Side-chain substitutions in a minibinder against a Leptospira heptosyltransferase domain protein

Target sequence: MNEKILLIQTAFLGDLILTTSFFREVKKKYRNSHLTVVVNKGTESVLEANPYIDGLIPLDKKEFKKSLWKFFSFLWNLRKERYTLCILPHFSFRSTLIGFASGAKVRIGYESAGFSFLLTKKVPRPTRGMHEVEKTFFFVIRQRGIF

Starting binder sequence: QSEFKRFLRRAKRLLKELEKALKSGDDDGAERALDDILDVFFPVISLLKSSSSSSSAPIGEYPDELDDDMEDLFDIAADADDDDDDDDDDDDD

Predicted structure:
């Protein structure tokens, strides 16, 4: 089974860097997968050389607020890719909405995320005070096999 | 065109239905409205992308009739989300 994975990480730059081990764990669980990562426009250079990422898509939030057409065109482009799994390690409603619109049948994210009712699998957010790397490991390497 | 006006009426109605469902906490209604919205928008986008690939004029200008409905939806969602206004603190554009 070859998963086509859409991962939406629209975190600010510092949190994005801390997510690098998360991509490795995704590839360990889904060894033959294709991993596409959506990041905030302007932060893609952090991940350009990452060996675990097969595709990188910038999200221009300012442009989508000003243009409904561009927003739905972006969603249509994702829909055409036929992702099988969407991973949403961020809390924004926009990330959850994009994951839903992508058409992926399995959508995993935090129960505290905006529009969390659109998720097919929900995980609790790690407690405040945990290091960001630990938050990433808690979300991915779950003893539950949530992925 | 009369087909574009029909699209706008359908889209506007569905956006209002989504807003109503979100305000009332009707999660099933909100999910259904979102599905319907995608079903209305995606065929139009697919068609316009096919015709614009050989056209010199851009198509798909932002429809003014939907501005208020979209702003209402984003305002409702943004009340629970704080990534809305920090995107422009970088000076690099």

The site was a largely hydrophobic surface of the target, comprising a helix bearing Leu68, Trp69, Phe72 and Trp76, a neighboring stretch from Phe93 to Ala101, and Phe115, Phe117 and Leu118. The 93-residue binder met it mainly through its second helix. Every structure and outcome here was computed, not measured.

Trial 1 changed binder Phe41 to Ile, Phe42 to Trp and Asp87 to Glu. Phe41 had touched target Leu68 and Phe72, Phe42 target Leu75, Trp76 and Arg79, and Asp87 had grazed target Phe12. The variant was predicted to bind worse than the start. Trp42 kept the same partners, but Ile41 lost Leu68, and binder Ile37 and Leu38 left Phe72, suggesting looser packing.

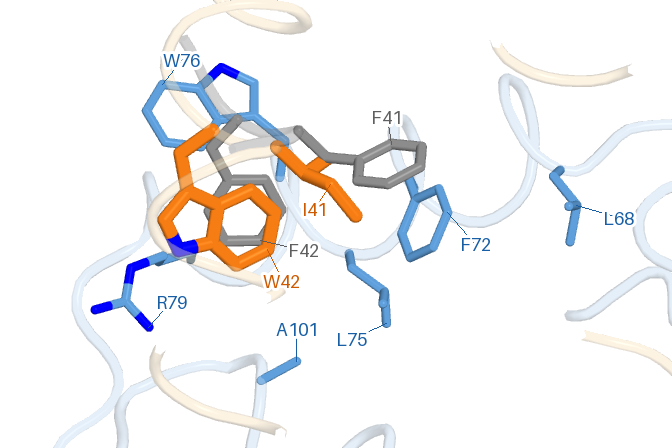
Phe42 to Trp and Phe41 to Ile near target Leu68, Phe72 and Trp76, with old side chains gray, new ones orange and target residues blue. Dashes in these pictures mark polar contacts in a single prediction; the text follows the consensus of the predictions, so the two can differ.

Trial 2 changed Leu48 to Ile, Ile59 to Leu and Tyr62 to Gln, all on the fringe of target Trp69. Predicted affinity stayed about level. Gln62 settled against Trp69 while the other two lost touch, so these marginal contacts probably mattered little.

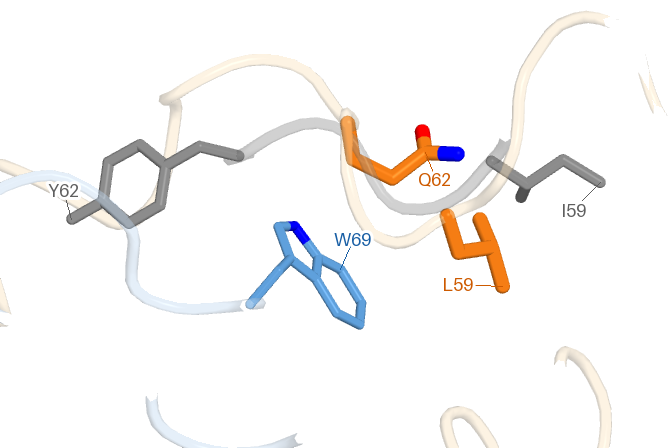
Tyr62 to Gln and Ile59 to Leu near target Trp69, with the old binder overlaid on the new pose.

Trial 3 changed Asp35 to Asn, Leu48 to Gln, Leu66 to Glu and Asp88 to Tyr. The first three had touched target Phe100, Trp69 (lightly) and Leu68, respectively; Asp88 had no steady partner. The predicted effect was reduced binding. The pose shifted, Glu66 lost Leu68, and binder Lys49 lost its hydrogen bond to target Ser73. Replacing a hydrophobic contact with a charge may have contributed.

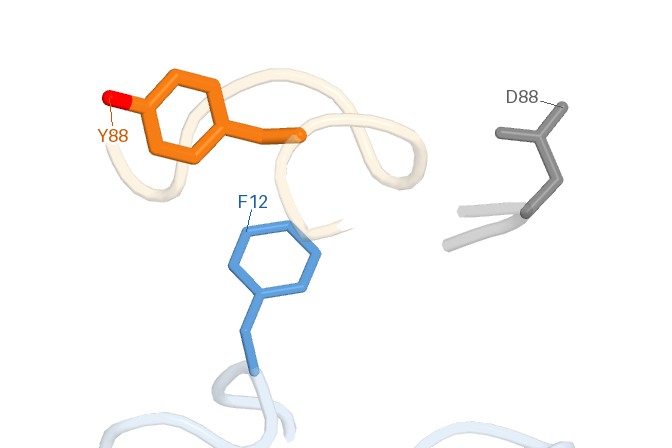
Asp88 to Tyr near target Phe12, with the old binder overlaid on the new pose.

Trial 4 changed Leu22 to Ile, Ala30 to Thr, Asp35 to Glu and Phe41 to Tyr. Leu22 had touched target Phe115 and Phe117, Ala30 Phe117, Asp35 Phe100, and Phe41 Leu68 and Phe72. Calculations indicated a roughly neutral effect. Tyr41 added target Trp69 and binder Asp75 paired with target Lys65, perhaps offsetting the loss of Phe117 by Ile22 and of binder Lys49's bond to target Asn77.

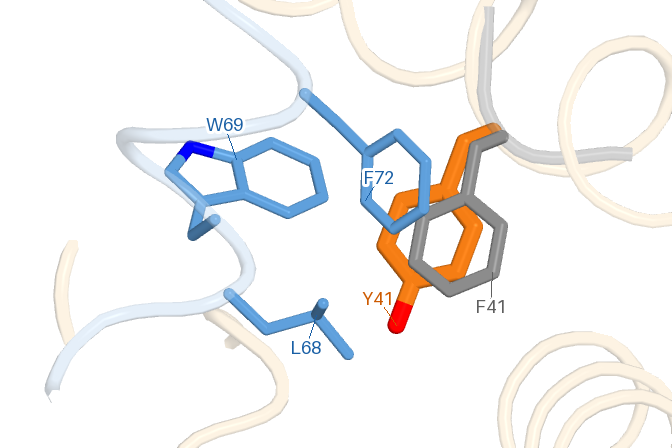
Phe41 to Tyr beside target Leu68, Trp69 and Phe72.

Trial 5 changed Phe42 to Val, Leu48 to Arg and Tyr62 to Phe. Phe42 had rested on target Leu75, Trp76 and Arg79; the others had skimmed Trp69. The modelled binder became far weaker. No reliable pose emerged to explain it, though valine may be too small to replace the ring.

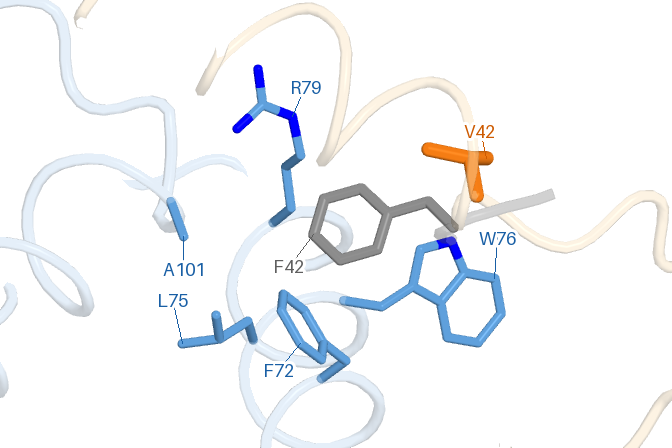
Phe42 to Val near target Leu75, Trp76 and Arg79.

Trial 6 changed Leu22 to Phe, Ile45 to Phe, Gly60 to Ala and Ala77 to Leu. Leu22 had touched target Phe115 and Phe117, Ile45 Trp69, Phe72, Ser73 and Trp76, and Ala77 Phe93 and Phe115; Gly60 had no steady partner. This looked like a far worse binder in the predictions. It could not be placed confidently, possibly because the larger side chains crowded the interface.

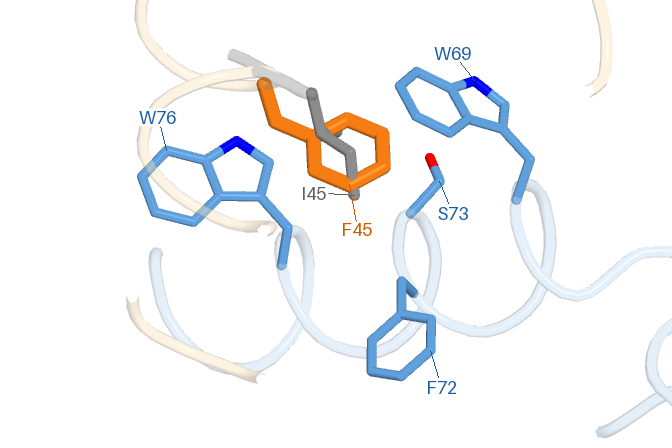
Ile45 to Phe among target Trp69, Phe72, Ser73 and Trp76.

Trial 7 changed Asp27 to His, Leu34 to Ile and Asp81 to His. Asp27 had touched target Phe117, Leu34 Leu97, Phe100 and Leu118, and Asp81 had hydrogen-bonded to the Phe93 backbone. Predicted affinity rose, making this the best design so far. His27 and Ile34 kept the same partners, while His81 exchanged Phe93 for target Gly114. Removing acidic groups beside aromatic rings may have helped, though no substitution was isolated.

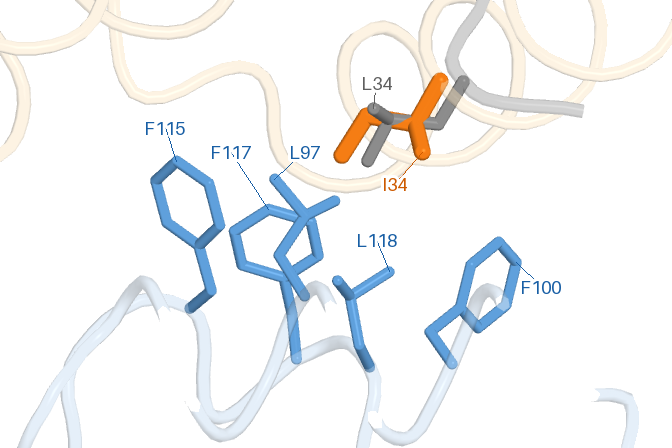
Leu34 to Ile beside target Leu97, Phe100 and Leu118.

Trial 8 built on that design, changing Phe41 to Ile, Pro58 to Glu, Pro63 to Ile and Glu71 to Gln. Only Phe41 had steady contacts, with target Leu68 and Phe72. The prediction was enhanced binding, and all four were carried forward. The pose shifted and Ile41 again kept only Phe72, but Ile63 now covered target Leu68 and Trp69. That packing, missing in trial 1, plausibly compensated, and removing prolines may have steadied the third helix.

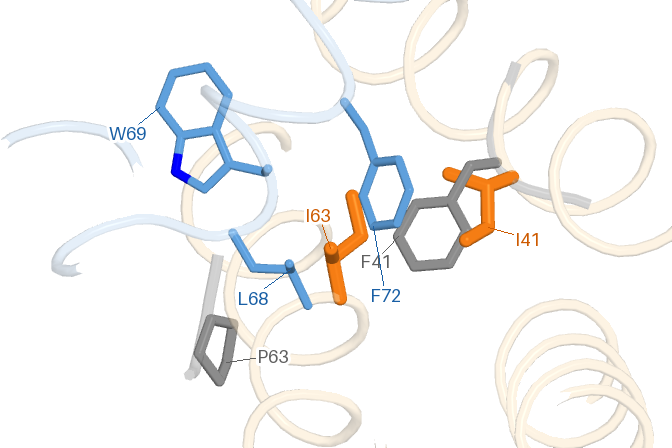
Phe41 to Ile and Pro63 to Ile beside target Leu68, Trp69 and Phe72.

Trial 9 changed Leu22 to Tyr, Ile63 to Leu, Asp64 to His and Asp67 to Asn. Leu22 had touched target Phe115 and Phe117, and Ile63 Leu68 and Trp69; both aspartates had grazed Leu68. Calculations indicated less favorable complex formation than for the best design so far. Tyr22 kept its partners and Asn67 met Leu68, but Leu63 lost Leu68, suggesting that side-chain shape mattered there.

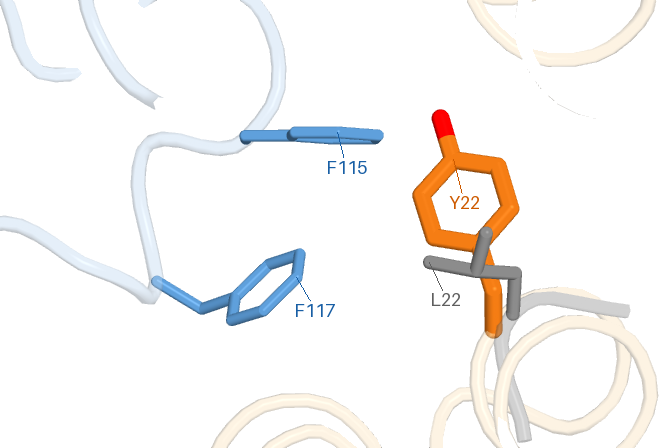
Leu22 to Tyr beside target Phe115 and Phe117.

Trial 10 changed Asp35 to Ala, Ile45 to Gln and Ala77 to Leu. Asp35 had touched target Phe100, Ile45 the cluster around Phe72, and Ala77 Phe93 and Phe115. The modelled binder became much weaker. In a shifted pose, Gln45 hydrogen-bonded to the target Trp69 backbone but lost Phe72, and binder Lys49 left target Ser73 and approached the like-charged Lys80. A polar amide probably suited this aromatic cluster poorly.

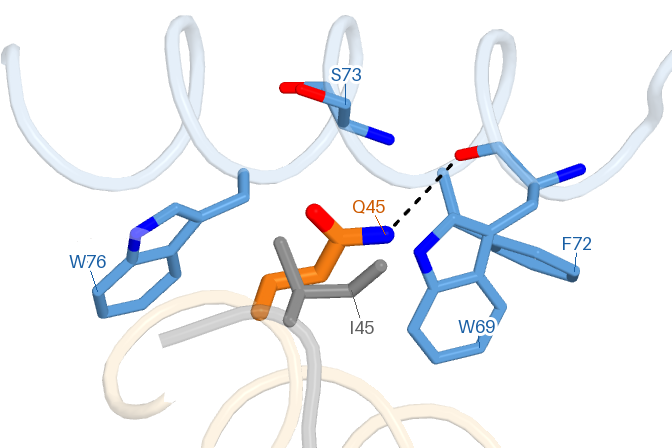
Ile45 to Gln among target Trp69, Phe72, Ser73 and Trp76.

Trial 11 repeated Ile45 to Gln and Ala77 to Leu, adding Asp92 to Asn; Asp92 had formed a salt bridge with target Lys65. The variant was predicted to bind far worse. The pose shifted, Gln45 again lost target Phe72, and the bridge disappeared. The shared substitutions were the likeliest cause, but their effects could not be separated.

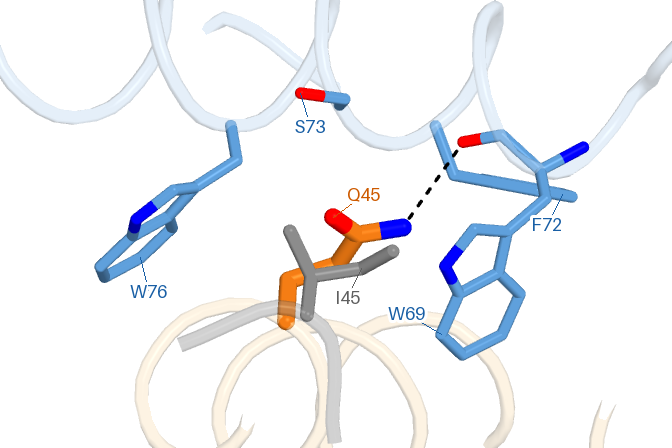
Ile45 to Gln with target Trp69, Phe72, Ser73 and Trp76.

Trial 12 changed Lys49 to Tyr, Asp64 to Gly, Asp85 to Asn and Asp86 to Arg. Lys49 had hydrogen-bonded to target Ser73 and lain against Trp76. Asp64 had brushed target Leu68 and Trp69, Asp85 Phe91, and Asp86 nothing steadily. Predicted affinity fell. Tyr49 kept Trp76 but bonded to target Asn77 instead of Ser73, perhaps a poorer arrangement, and glycine may have loosened the third helix.

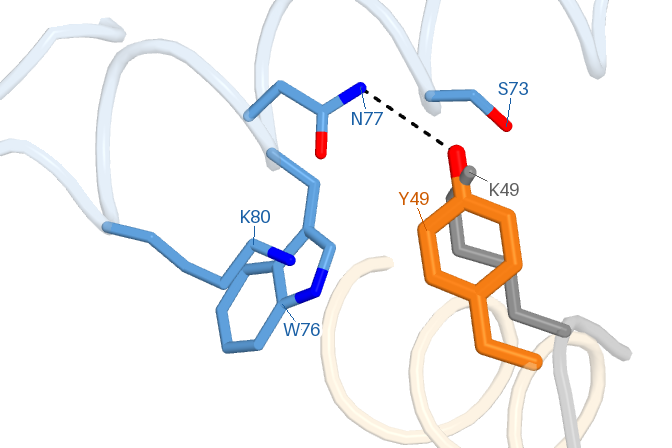
Lys49 to Tyr near target Ser73, Trp76 and Asn77.

Trial 13 changed Ile41 to Ala, Lys49 to Val and Asp88 to Asn. Ile41 had touched target Phe72, Lys49 Ser73 and Trp76, and Asp88 had paired with Arg94. The prediction was sharply reduced binding. Ala41 still met Phe72, but Val49 and Asn88 lost their partners, presumably for lack of reach and charge, respectively.

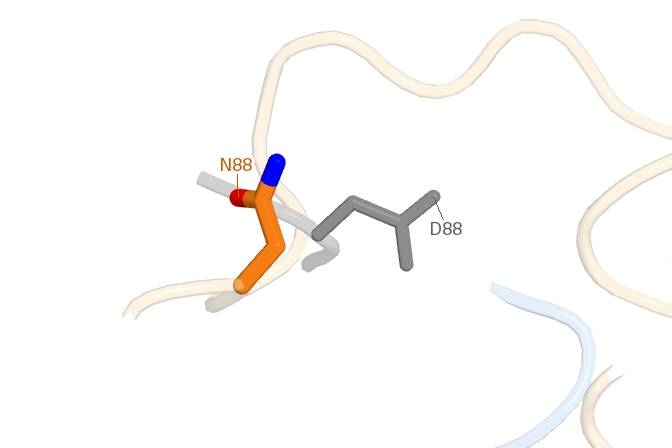
Asp88 to Asn, with the old binder overlaid on the new pose and no target residue close enough to draw.

Trial 14 changed Glu31 to Ala, Asp35 to Glu, Ile63 to Leu and Asp67 to Glu. Glu31 had touched target Phe100, Phe117 and Leu118, Asp35 Phe100, Ile63 Leu68 and Trp69, and Asp67 Leu68 lightly. Calculations indicated that the set disfavored complex formation. The pose shifted, Ala31 kept only Phe117, and Leu63 again lost Leu68; either loss could have contributed.

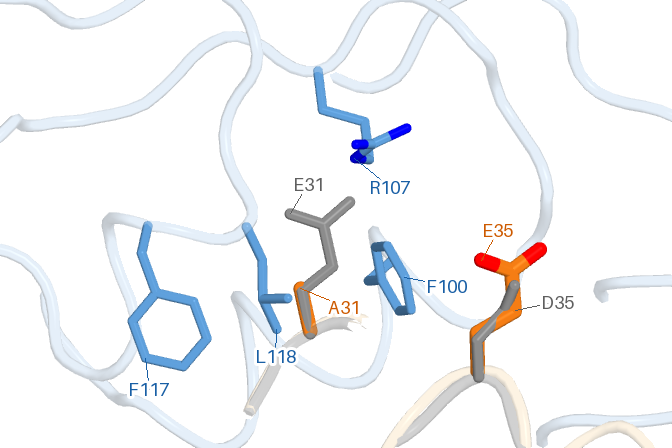
Glu31 to Ala and Asp35 to Glu near target Phe100, Phe117 and Leu118.

Trial 15 changed Leu22 to Ile, Asp35 to Ser, Asp67 to Glu and Asp90 to Trp. Leu22 had touched target Phe115 and Phe117, Asp35 Phe100, Asp67 Leu68 lightly, and Asp90 Phe12. The modelled binder became weaker. Ile22 lost Phe117, yet Trp90 gained extensive contacts, including target Leu59, Lys61 and Ile98, so the contacts did not readily explain the result.

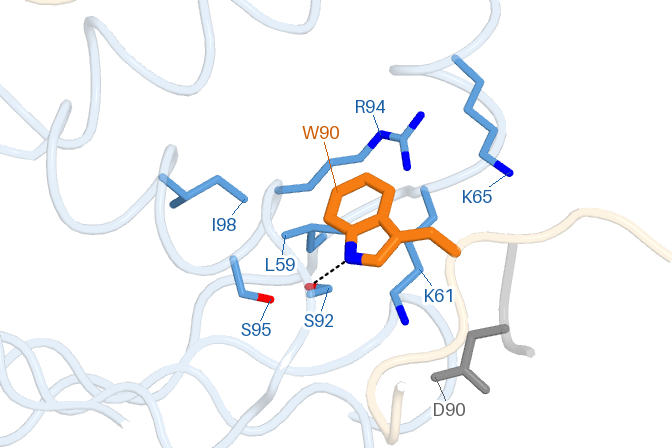
Asp90 to Trp near target Leu59, Lys61 and Ile98, with the old binder overlaid on the new pose.

Trial 16 changed Leu38 to Ser, Phe42 to Tyr and Asp91 to Gly. Leu38 had touched target Phe100 and Ala101, Phe42 Leu75, Trp76 and Arg79, and Asp91 had grazed Lys65. The variant was predicted to bind far worse. No dependable pose was found; hydroxyl groups may have been unwelcome on this hydrophobic face.

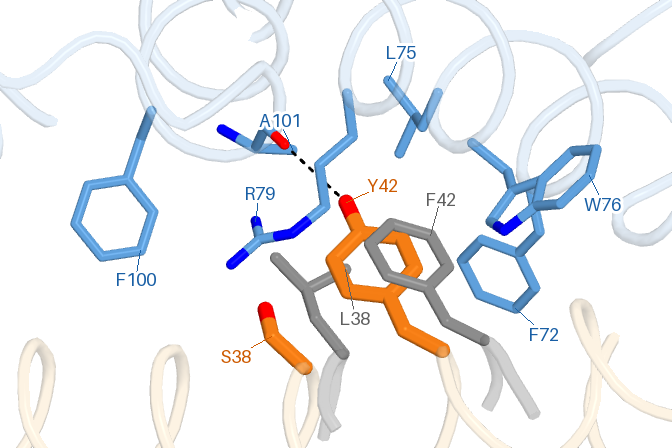
Phe42 to Tyr and Leu38 to Ser near target Leu75, Trp76 and Phe100.

The best design overall came from trial 8 and carried His27, Ile34, Ile41, Glu58, Ile63, Gln71 and His81. It was predicted to bind far better than the start, with a confidently modelled interface.

Final binder sequence: QSEFKRFLRRAKRLLKELEKALKSGDHDGAERAIDDILDVIFPVISLLKSSSSSSSAEIGEYIDELDDDMQDLFDIAADAHDDDDDDDDDDDD

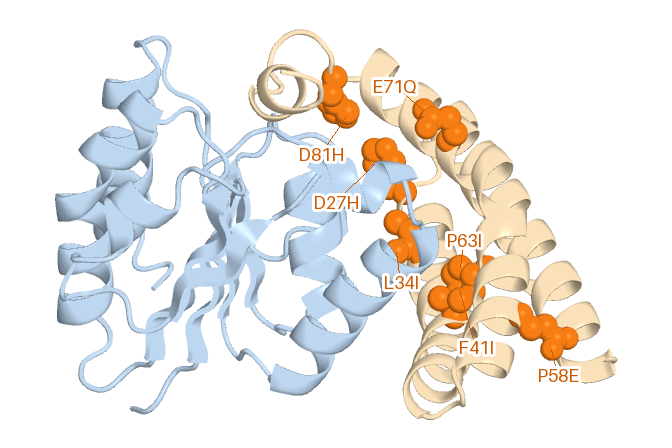
The final complex, with the target pale blue, the binder pale orange and side chains differing from the start as orange spheres.

The predictions favored a hydrophobic second helix, with binder Ile34 and Leu38 against target Phe100, Phe42 against Leu75 and Trp76, and Ile45 among Trp69, Phe72 and Trp76. They also favored Ile63 covering target Leu68 and Trp69, alongside Ile41 on Phe72. At the edges, the preferred design had binder Leu22, His27 and Glu31 around target Phe117, a small Ala77 by Phe93, a long Lys49 reaching Ser73, and Asp88 and Asp92 paired with target Arg94 and Lys65.

Since substitutions always came in groups, these preferences are inferences. The predictions argued against replacing binder Phe42, Ile45 or Lys49, making position 38 polar, or putting leucine at 63 or 77, and additional contacts alone did not ensure better predicted binding.